Tuning a nanobody against a Vibrio cholerae lipoyl-binding domain

The target is a lipoyl-binding domain-containing protein from Vibrio cholerae, possibly just one domain of it. The binder is a 112-residue nanobody. None of these designs has been made or assayed, so every structure and binding effect is a computed prediction.

Target sequence: MGASSDESSSNSGDSQEESNISLANGKEDVSAPLSGTIWKILVSPNQAVKEGDTLVILEAMKMETEIKATRSGVVLNVSVKESDSVTVGQLLLSLG

Starting nanobody: EVQLVESGGGLVQAGGSLRLSCVASGIIVSDNALAWYRQPPGNERDWVATIVDDIIVYADSVKGRFTVSRDNAKNTLYLQMNSLEPEDTATYYCWDYDNKIWGQGTLVTVSS

Backbone model:
């Protein structure tokens, strides 16, 4: 009588993780997705933001594009000013 | 009414450790963006660390030495400070970004 001793491993695994040490996430650069002009900057350095918060509004081709936080974090650096022209890929700000 | 009350400060030798507490009322610490700031004697308040959701960001001057955590059951934010230096001497404040409220502060003095 074999050993059907393999209990089906309960599905513990997906969440096998280093435990939630509440450590800093890495730095993330936020770049312009298209060329345009900085219409508004809605955040300041050291400001807390949550995923989905609008950080910058970019105007291109008579349309406004909202640049939003991809995750919660802290604005570390703002590299542009209102009315600046920017190109695709240009750094706008960093999130911590 | 929203209140933040810091405690745990004191005198410690360089190289030592302290843990500060910020007990909150009127908010839930896991729902709010909160920060630690510090004000060295005679200077402006400096940002130390922020927690928002489960993201924690530290000022470069404290990274690797200070750790933020929460205890949701006690509605308390903590700052574990290790490898303390005399330059860490300051009054430490808890800050709530959402309500724009400071705590009263707790003094930490690090002697050489």
């Amino acid at each position: 009588m074999g050993a059907s001793s393999d209990e089906s491993s309960s599905n513990s695994g997906d969440s096998q993780e280093e435990s939630n040490i509440s450590l800093a996430n890495g730095k993330e650069d936020v770049s312009a997705p298209l060329s345009g002009t900085i219409w508004k900057i809605l955040v300041s350095p050291n400001q807390a933001v949550k995923e989905g918060d609008t950080l910058v509004i970019l105007e291109a081709m008579k349309m406004e594009t909202e640049i939003k936080a991809t995750r919660s974090g802290v604005v570390l650096n703002v590299s542009v000013k209102e009315s600046d022209s920017v190109t695709v890929g240009q750094l706008l700000l960093s999130l911590g | 009414e929203v209140q933040l009350v810091e405690s745990g400060g004191g005198l410690v030798q360089a190289g030592g450790s302290l843990r500060l507490s910020c007990v909150a009322s009127g908010i839930i610490v896991s729902d709010n963006a909160l920060a630690w700031y510090r004000q060295p004697p005679g200077n402006e308040r400096d940002w130390v660390a922020t927690i928002v959701d489960d993201i924690i960001v530290y000022a470069d001057s404290v990274k690797g030495r200070f750790t933020v955590s929460r205890d949701n059951a006690k509605n308390t934010l903590y700052l574990q400070m290790n490898s303390l230096e005399p330059e860490d001497t300051a009054t430490y404040y808890c800050w709530d970004y959402d309500n724009k409220i400071w705590g009263q502060g707790t003094l930490v003095t690090v002697s050489s």

The site comprises the target's strand residues Asn46, Gln47, Ala48, Val49, Gly73, Val74, Leu76 and Gly96, and its loop residues Lys50 and Ser72. Numbering is sequential along each chain, not an antibody scheme. Every mutation is in the binder, and each variant is built on and compared with the best design so far.

1. What does Val57Ile do to binding? Result: predicted binding is greatly reduced. Val57, in CDR2, rests against the target's Val74 and Gly96, but with isoleucine the binder cannot be placed reliably. The added methylene group may be too much for a close fit.

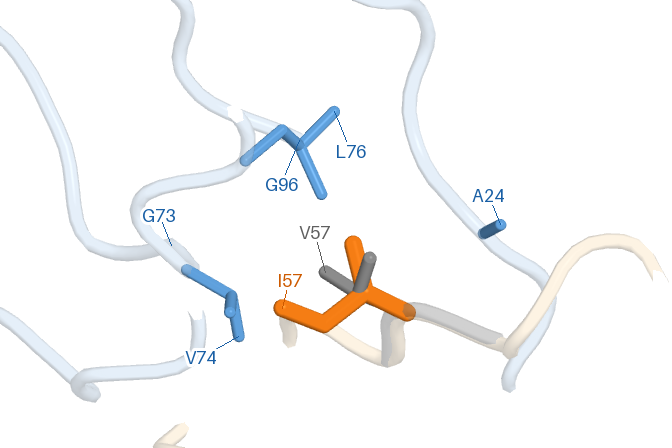
Val57Ile overlaid on the earlier pose near target Val74 and Gly96, with the old side chain gray, the new one orange and target residues blue. Dashes in these pictures mark polar contacts in a single prediction; the discussion ignores those that don't recur across predictions.

2. Should the Tyr97Gly variant bind worse than the best design so far? Result: yes, it is expected to bind worse. Tyr97, in CDR3, hydrogen-bonds to the backbone of target Asn46 and lies against target Ala48. Glycine has no side chain to do either job, which probably explains why the binding mode becomes uncertain.

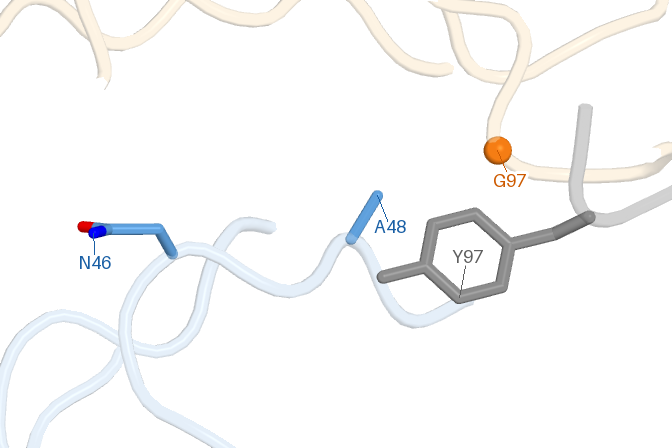
Tyr97Gly beside target Asn46 and Ala48.

3. True or false: the Val52Tyr variant binds less tightly. Result: true, much less tightly in the prediction. Val52, in CDR2, nestles among the target's Ala48, Lys50, Ser72 and Gly73. Tyrosine leaves no dependable pose, suggesting that its ring is too bulky for this spot.

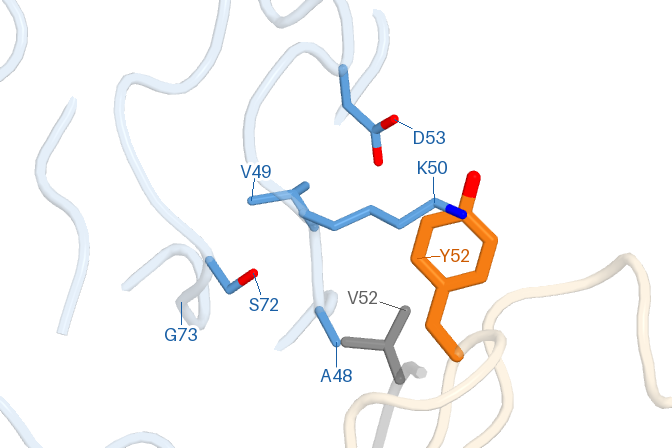
Val52Tyr among target Ala48, Lys50, Ser72 and Gly73.

4. Does Thr50Asn favor binding or disfavor it? Result: it is predicted to disfavor it. Thr50, in CDR2, leans on target Val74, and with asparagine the complex is poorly defined. An amide may be a poorer partner for valine than a side chain carrying a methyl group.

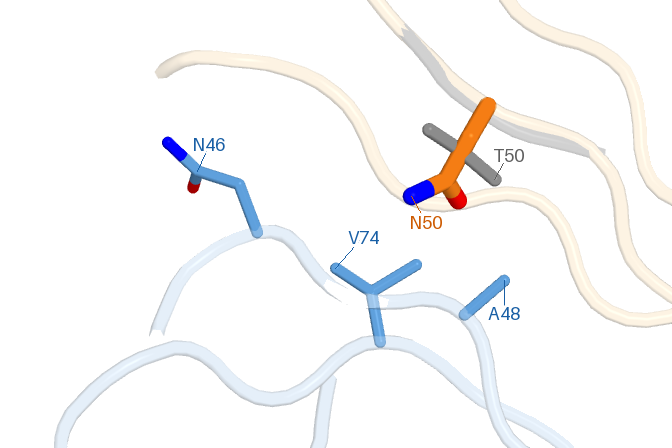
Thr50Asn overlaid on the earlier pose, near target Asn46, Ala48 and Val74.

5. Is binding preserved in the Thr50Ile variant? Result: no, modelled binding falls sharply. Isoleucine keeps threonine's branching and might seem a natural partner for target Val74, yet no convincing pose emerges. Its extra bulk or the missing hydroxyl could be responsible.

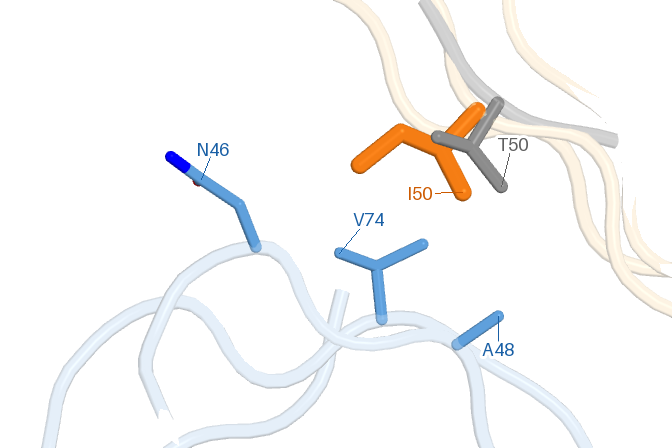
Thr50Ile overlaid on the earlier pose, near target Asn46, Ala48 and Val74.

6. What is the consequence of Ile56Val for binding? Result: predicted binding is about the same. Neither side chain at this CDR2 position touches the target consistently, so trimming it plausibly costs little, although the pose does shift. The mutation is not kept.

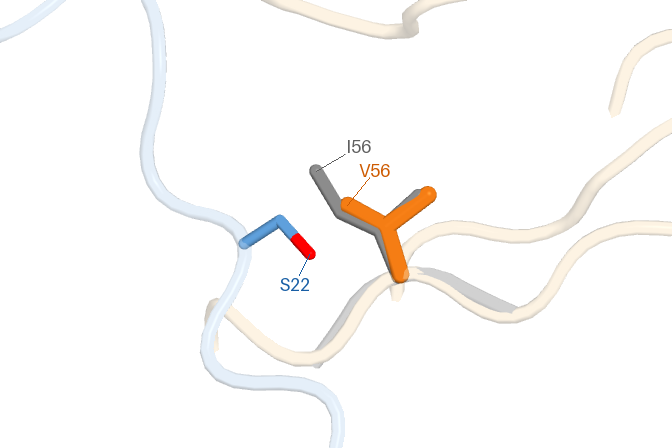
Ile56Val near target Ser22, with the old binder overlaid on the new pose.

7. Would you expect the Thr50Leu variant to bind worse? Result: yes, it is computed to bind far worse. Threonine's contact with target Val74 again gives way to an uncertain complex. Leucine branches differently from isoleucine but fares as badly, so a larger, purely hydrophobic side chain seems unsuitable in either shape.

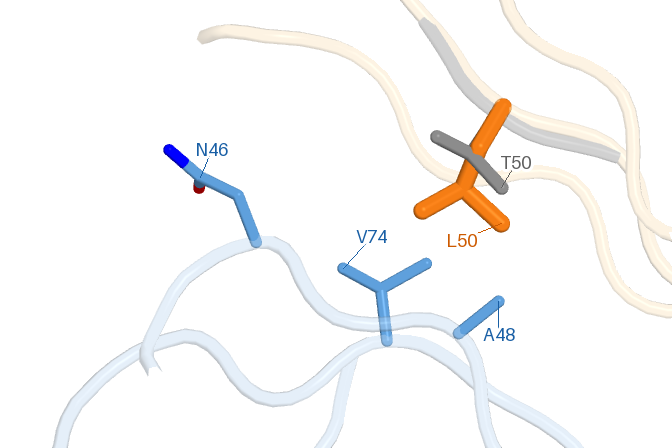
Thr50Leu overlaid on the earlier pose, near target Asn46, Ala48 and Val74.

8. True or false: Asp53His weakens binding. Result: true, the predicted loss is large. The binder's Asp53, in CDR2, touches target Ser72 and hydrogen-bonds to it, whereas the histidine variant finds no trustworthy placement. A small, negative side chain probably suits the serine hydroxyl and the nearby target Lys50 better than a ring does.

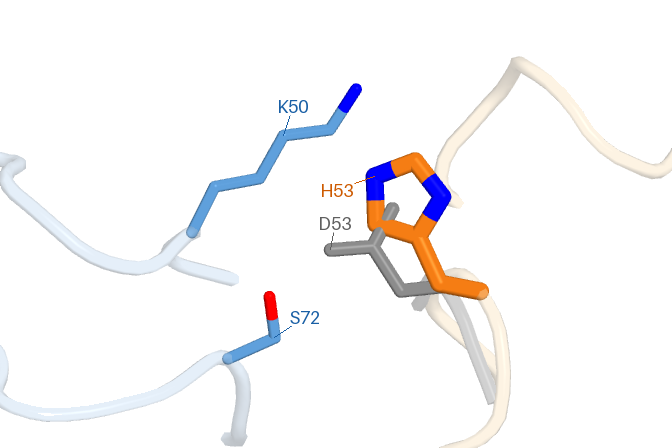
Asp53His overlaid on the earlier pose, beside target Lys50 and Ser72.

9. Does Ile55Val help binding or hinder it? Result: it is predicted to help. This CDR2 residue sits against target Ser72 both before and after, so the contacts do not explain the gain, though the shorter side chain may fit more easily. Val55 is carried forward in the new best design so far.

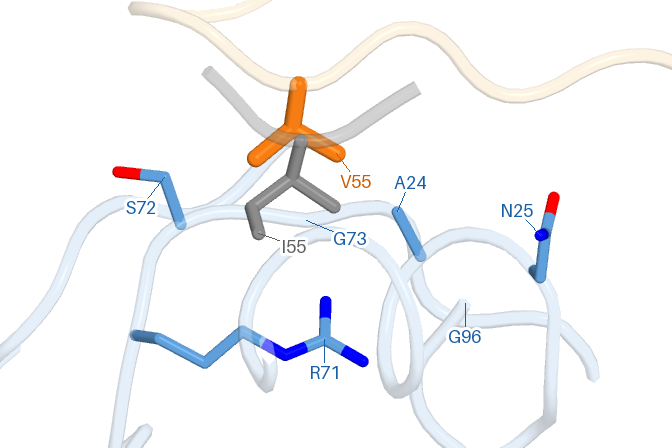
Ile55Val near target Arg71, Ser72 and Gly73.

10. Does the Val52Pro variant retain binding? Result: no, expected binding is greatly reduced. Valine's fit against target Ala48, Lys50, Ser72 and Gly73 is replaced by an unresolved binding mode. Proline is compact, but it constrains the backbone and lacks an amide hydrogen, so it may distort CDR2.

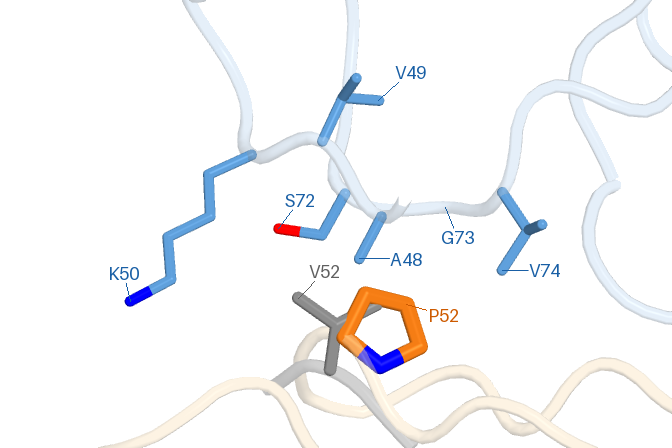
Val52Pro overlaid on the earlier pose, among target Ala48, Lys50, Ser72 and Gly73.

11. How does Tyr97Phe affect binding? Result: predicted binding is reduced. In the best design so far, Tyr97 touches target Gln47 and Ala48 and hydrogen-bonds to the Asn46 backbone. Phenylalanine keeps only the Ala48 contact. The two residues differ by just a hydroxyl, which points to the value of a polar link here.

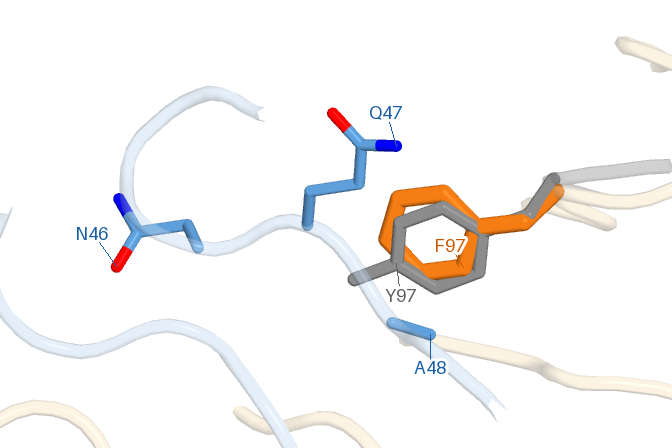
Tyr97Phe beside target Asn46, Gln47 and Ala48.

12. Should the Thr50Arg variant bind worse than the best design so far? Result: yes, the prediction is weaker binding. Arginine keeps threonine's contact with target Val74 and reaches Gly96, but the pose moves. Binder Val57 trades target Val74 for Gly26, and binder Tyr97 picks up Val74. Meanwhile, the framework residue Trp47 loses target Asn46, and binder Val52 loses target Lys50. The new contacts apparently fail to repay the disruption.

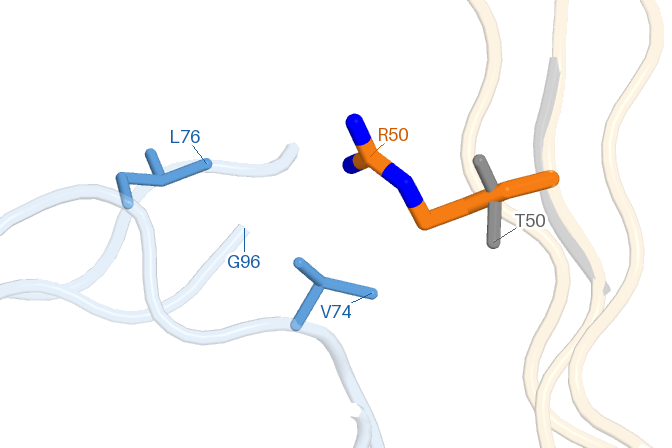
Thr50Arg near target Val74, Leu76 and Gly96, with the old binder overlaid on the new pose.

13. True or false: the Tyr97Gln variant binds less tightly. Result: false, it is predicted to bind far more tightly. Glutamine still lies against target Gln47 and Ala48, but hydrogen-bonds to the backbone of Ala48 instead of Asn46. Its slim, flexible side chain may meet the strand at a better angle than a rigid ring can. Gln97 joins Val55 in the best design so far.

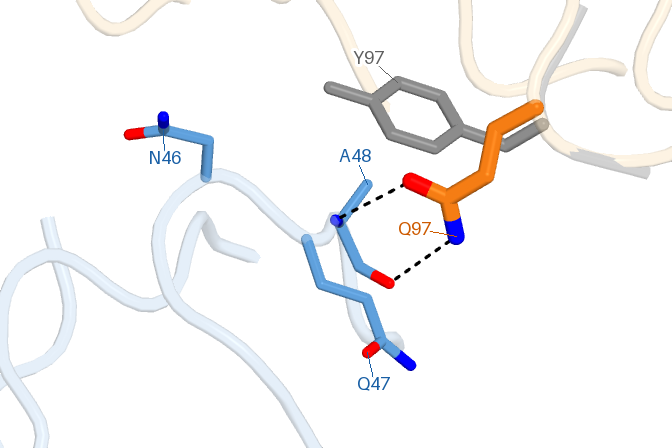
Tyr97Gln beside target Asn46, Gln47 and Ala48.

14. Is Val52Phe favorable or unfavorable for binding? Result: it is computed to be strongly unfavorable. The ring keeps target Ala48, Ser72 and Gly73 and exchanges Lys50 for Val49, while binder Trp47 gains target Leu76. However, binder Asp31 loses its backbone hydrogen bond to target Lys50, and binder Asp53 loses both its contact and its hydrogen bond with target Ser72. The ring seems to pry these polar partners apart.

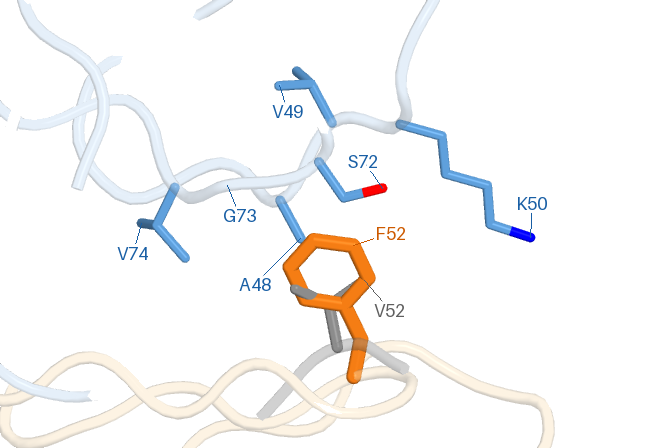
Val52Phe among target Ala48, Val49, Lys50, Ser72 and Gly73, with the old binder overlaid on the new pose.

15. Is binding preserved with Gln97Trp? Result: no, predicted binding drops steeply. Tryptophan covers target Asn46 as well as Gln47 and Ala48, but glutamine's hydrogen bond to the Ala48 backbone is gone. Broader contact appears to be a poor substitute for that bond.

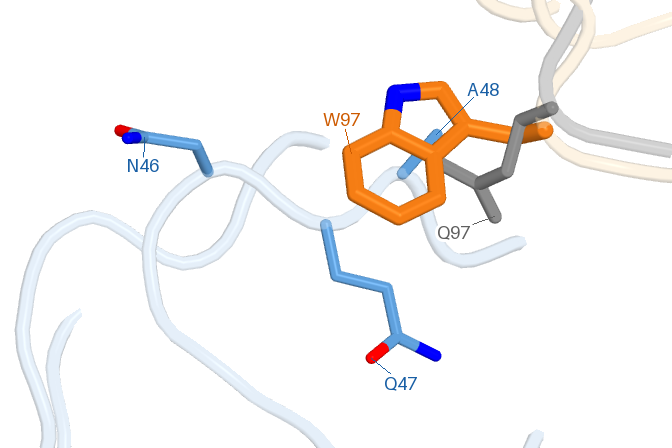
Gln97Trp beside target Asn46, Gln47 and Ala48.

16. What does Asp31Tyr mean for binding? Result: modelled binding is essentially unaltered. This CDR1 residue hydrogen-bonds to target Lys50 through its own backbone, and tyrosine does the same, which likely explains why so different a side chain matters so little. Asp31 stays.

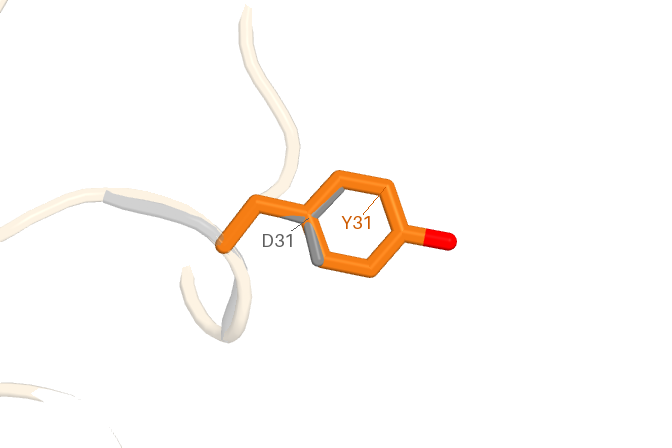
Asp31Tyr with the old binder overlaid on the new pose, and no target residue close enough to be drawn.

17. Is the Ala33Trp variant likely to bind worse? Result: yes, far worse according to the prediction. Ala33, in CDR1, only grazes target Ala48, and with tryptophan no credible pose is found. A light contact need not mean spare room, and the large ring probably crowds the interface.

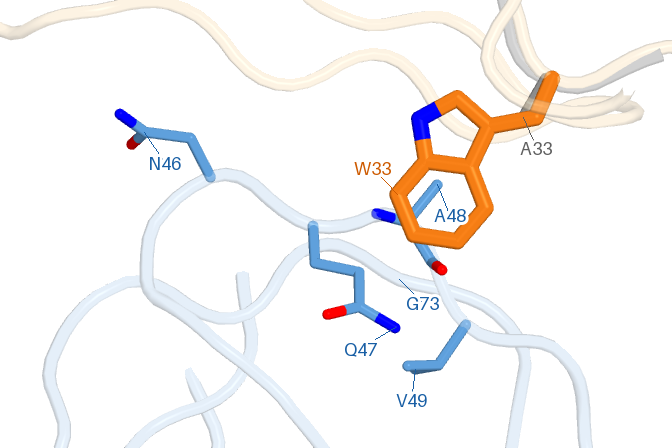
Ala33Trp overlaid on the earlier pose, near target Asn46, Gln47, Ala48 and Val49.

18. True or false: Gln97Leu loosens binding. Result: true, the expected loss is large. Glutamine touches target Gln47 and Ala48 and bonds to the Ala48 backbone, while leucine leaves the binder's placement in doubt. Leucine is similar in size but has no polar tip, again suggesting that the hydrogen bond matters.

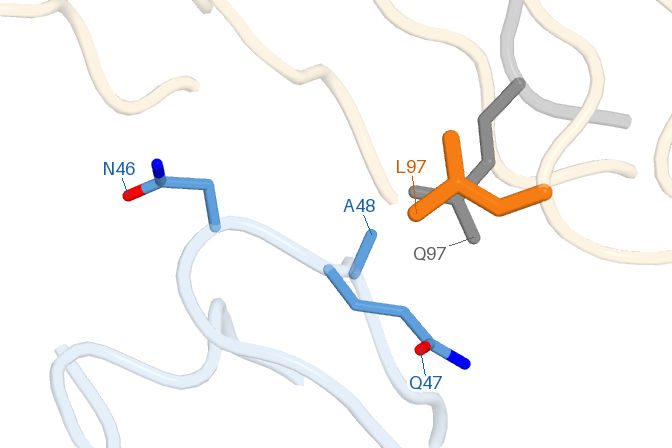
Gln97Leu beside target Asn46, Gln47 and Ala48.

The best design overall carries Ile55Val and Tyr97Gln. It is predicted to bind far better than the starting nanobody, with moderate confidence in the modelled interface.

Final sequence: EVQLVESGGGLVQAGGSLRLSCVASGIIVSDNALAWYRQPPGNERDWVATIVDDVIVYADSVKGRFTVSRDNAKNTLYLQMNSLEPEDTATYYCWDQDNKIWGQGTLVTVSS

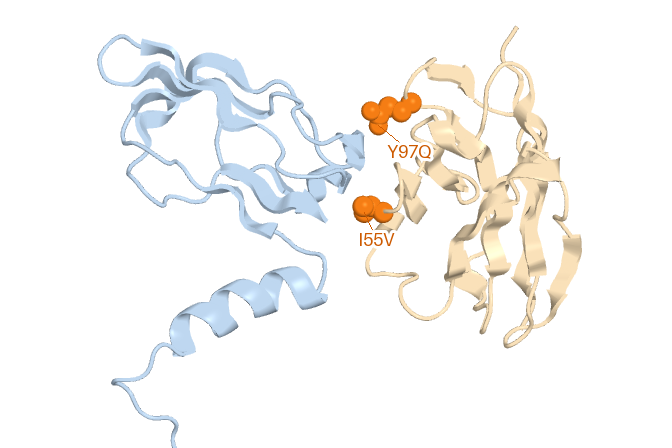
The whole final complex, with the target pale blue, the binder pale orange and the changed side chains, Val55 and Gln97, as orange spheres.

What does this target want from a binder? The predictions favor compact CDR2 side chains: Val52 amid target Ala48, Lys50, Ser72 and Gly73, Val55 against Ser72, Thr50 against Val74, and Val57 against Val74 and Gly96. Binder Trp47 adds a framework contact with target Asn46.

They also favor well-placed polar links. Position 97 does best with a side chain that hydrogen-bonds to the target's backbone, above all glutamine reaching Ala48. Binder Asp53 hydrogen-bonds to target Ser72 and, in the final model, forms a salt bridge with target Lys50. Position 31 binds that lysine through its backbone, and both it and position 56 tolerate the one substitution tried at each.

The predictions argue against rings at positions 33, 52 and 53, proline at 52, isoleucine at 57, and every tested replacement for Thr50, especially isoleucine and leucine. At 97, they disfavor residues that make no hydrogen bond to the target, however much of it they cover.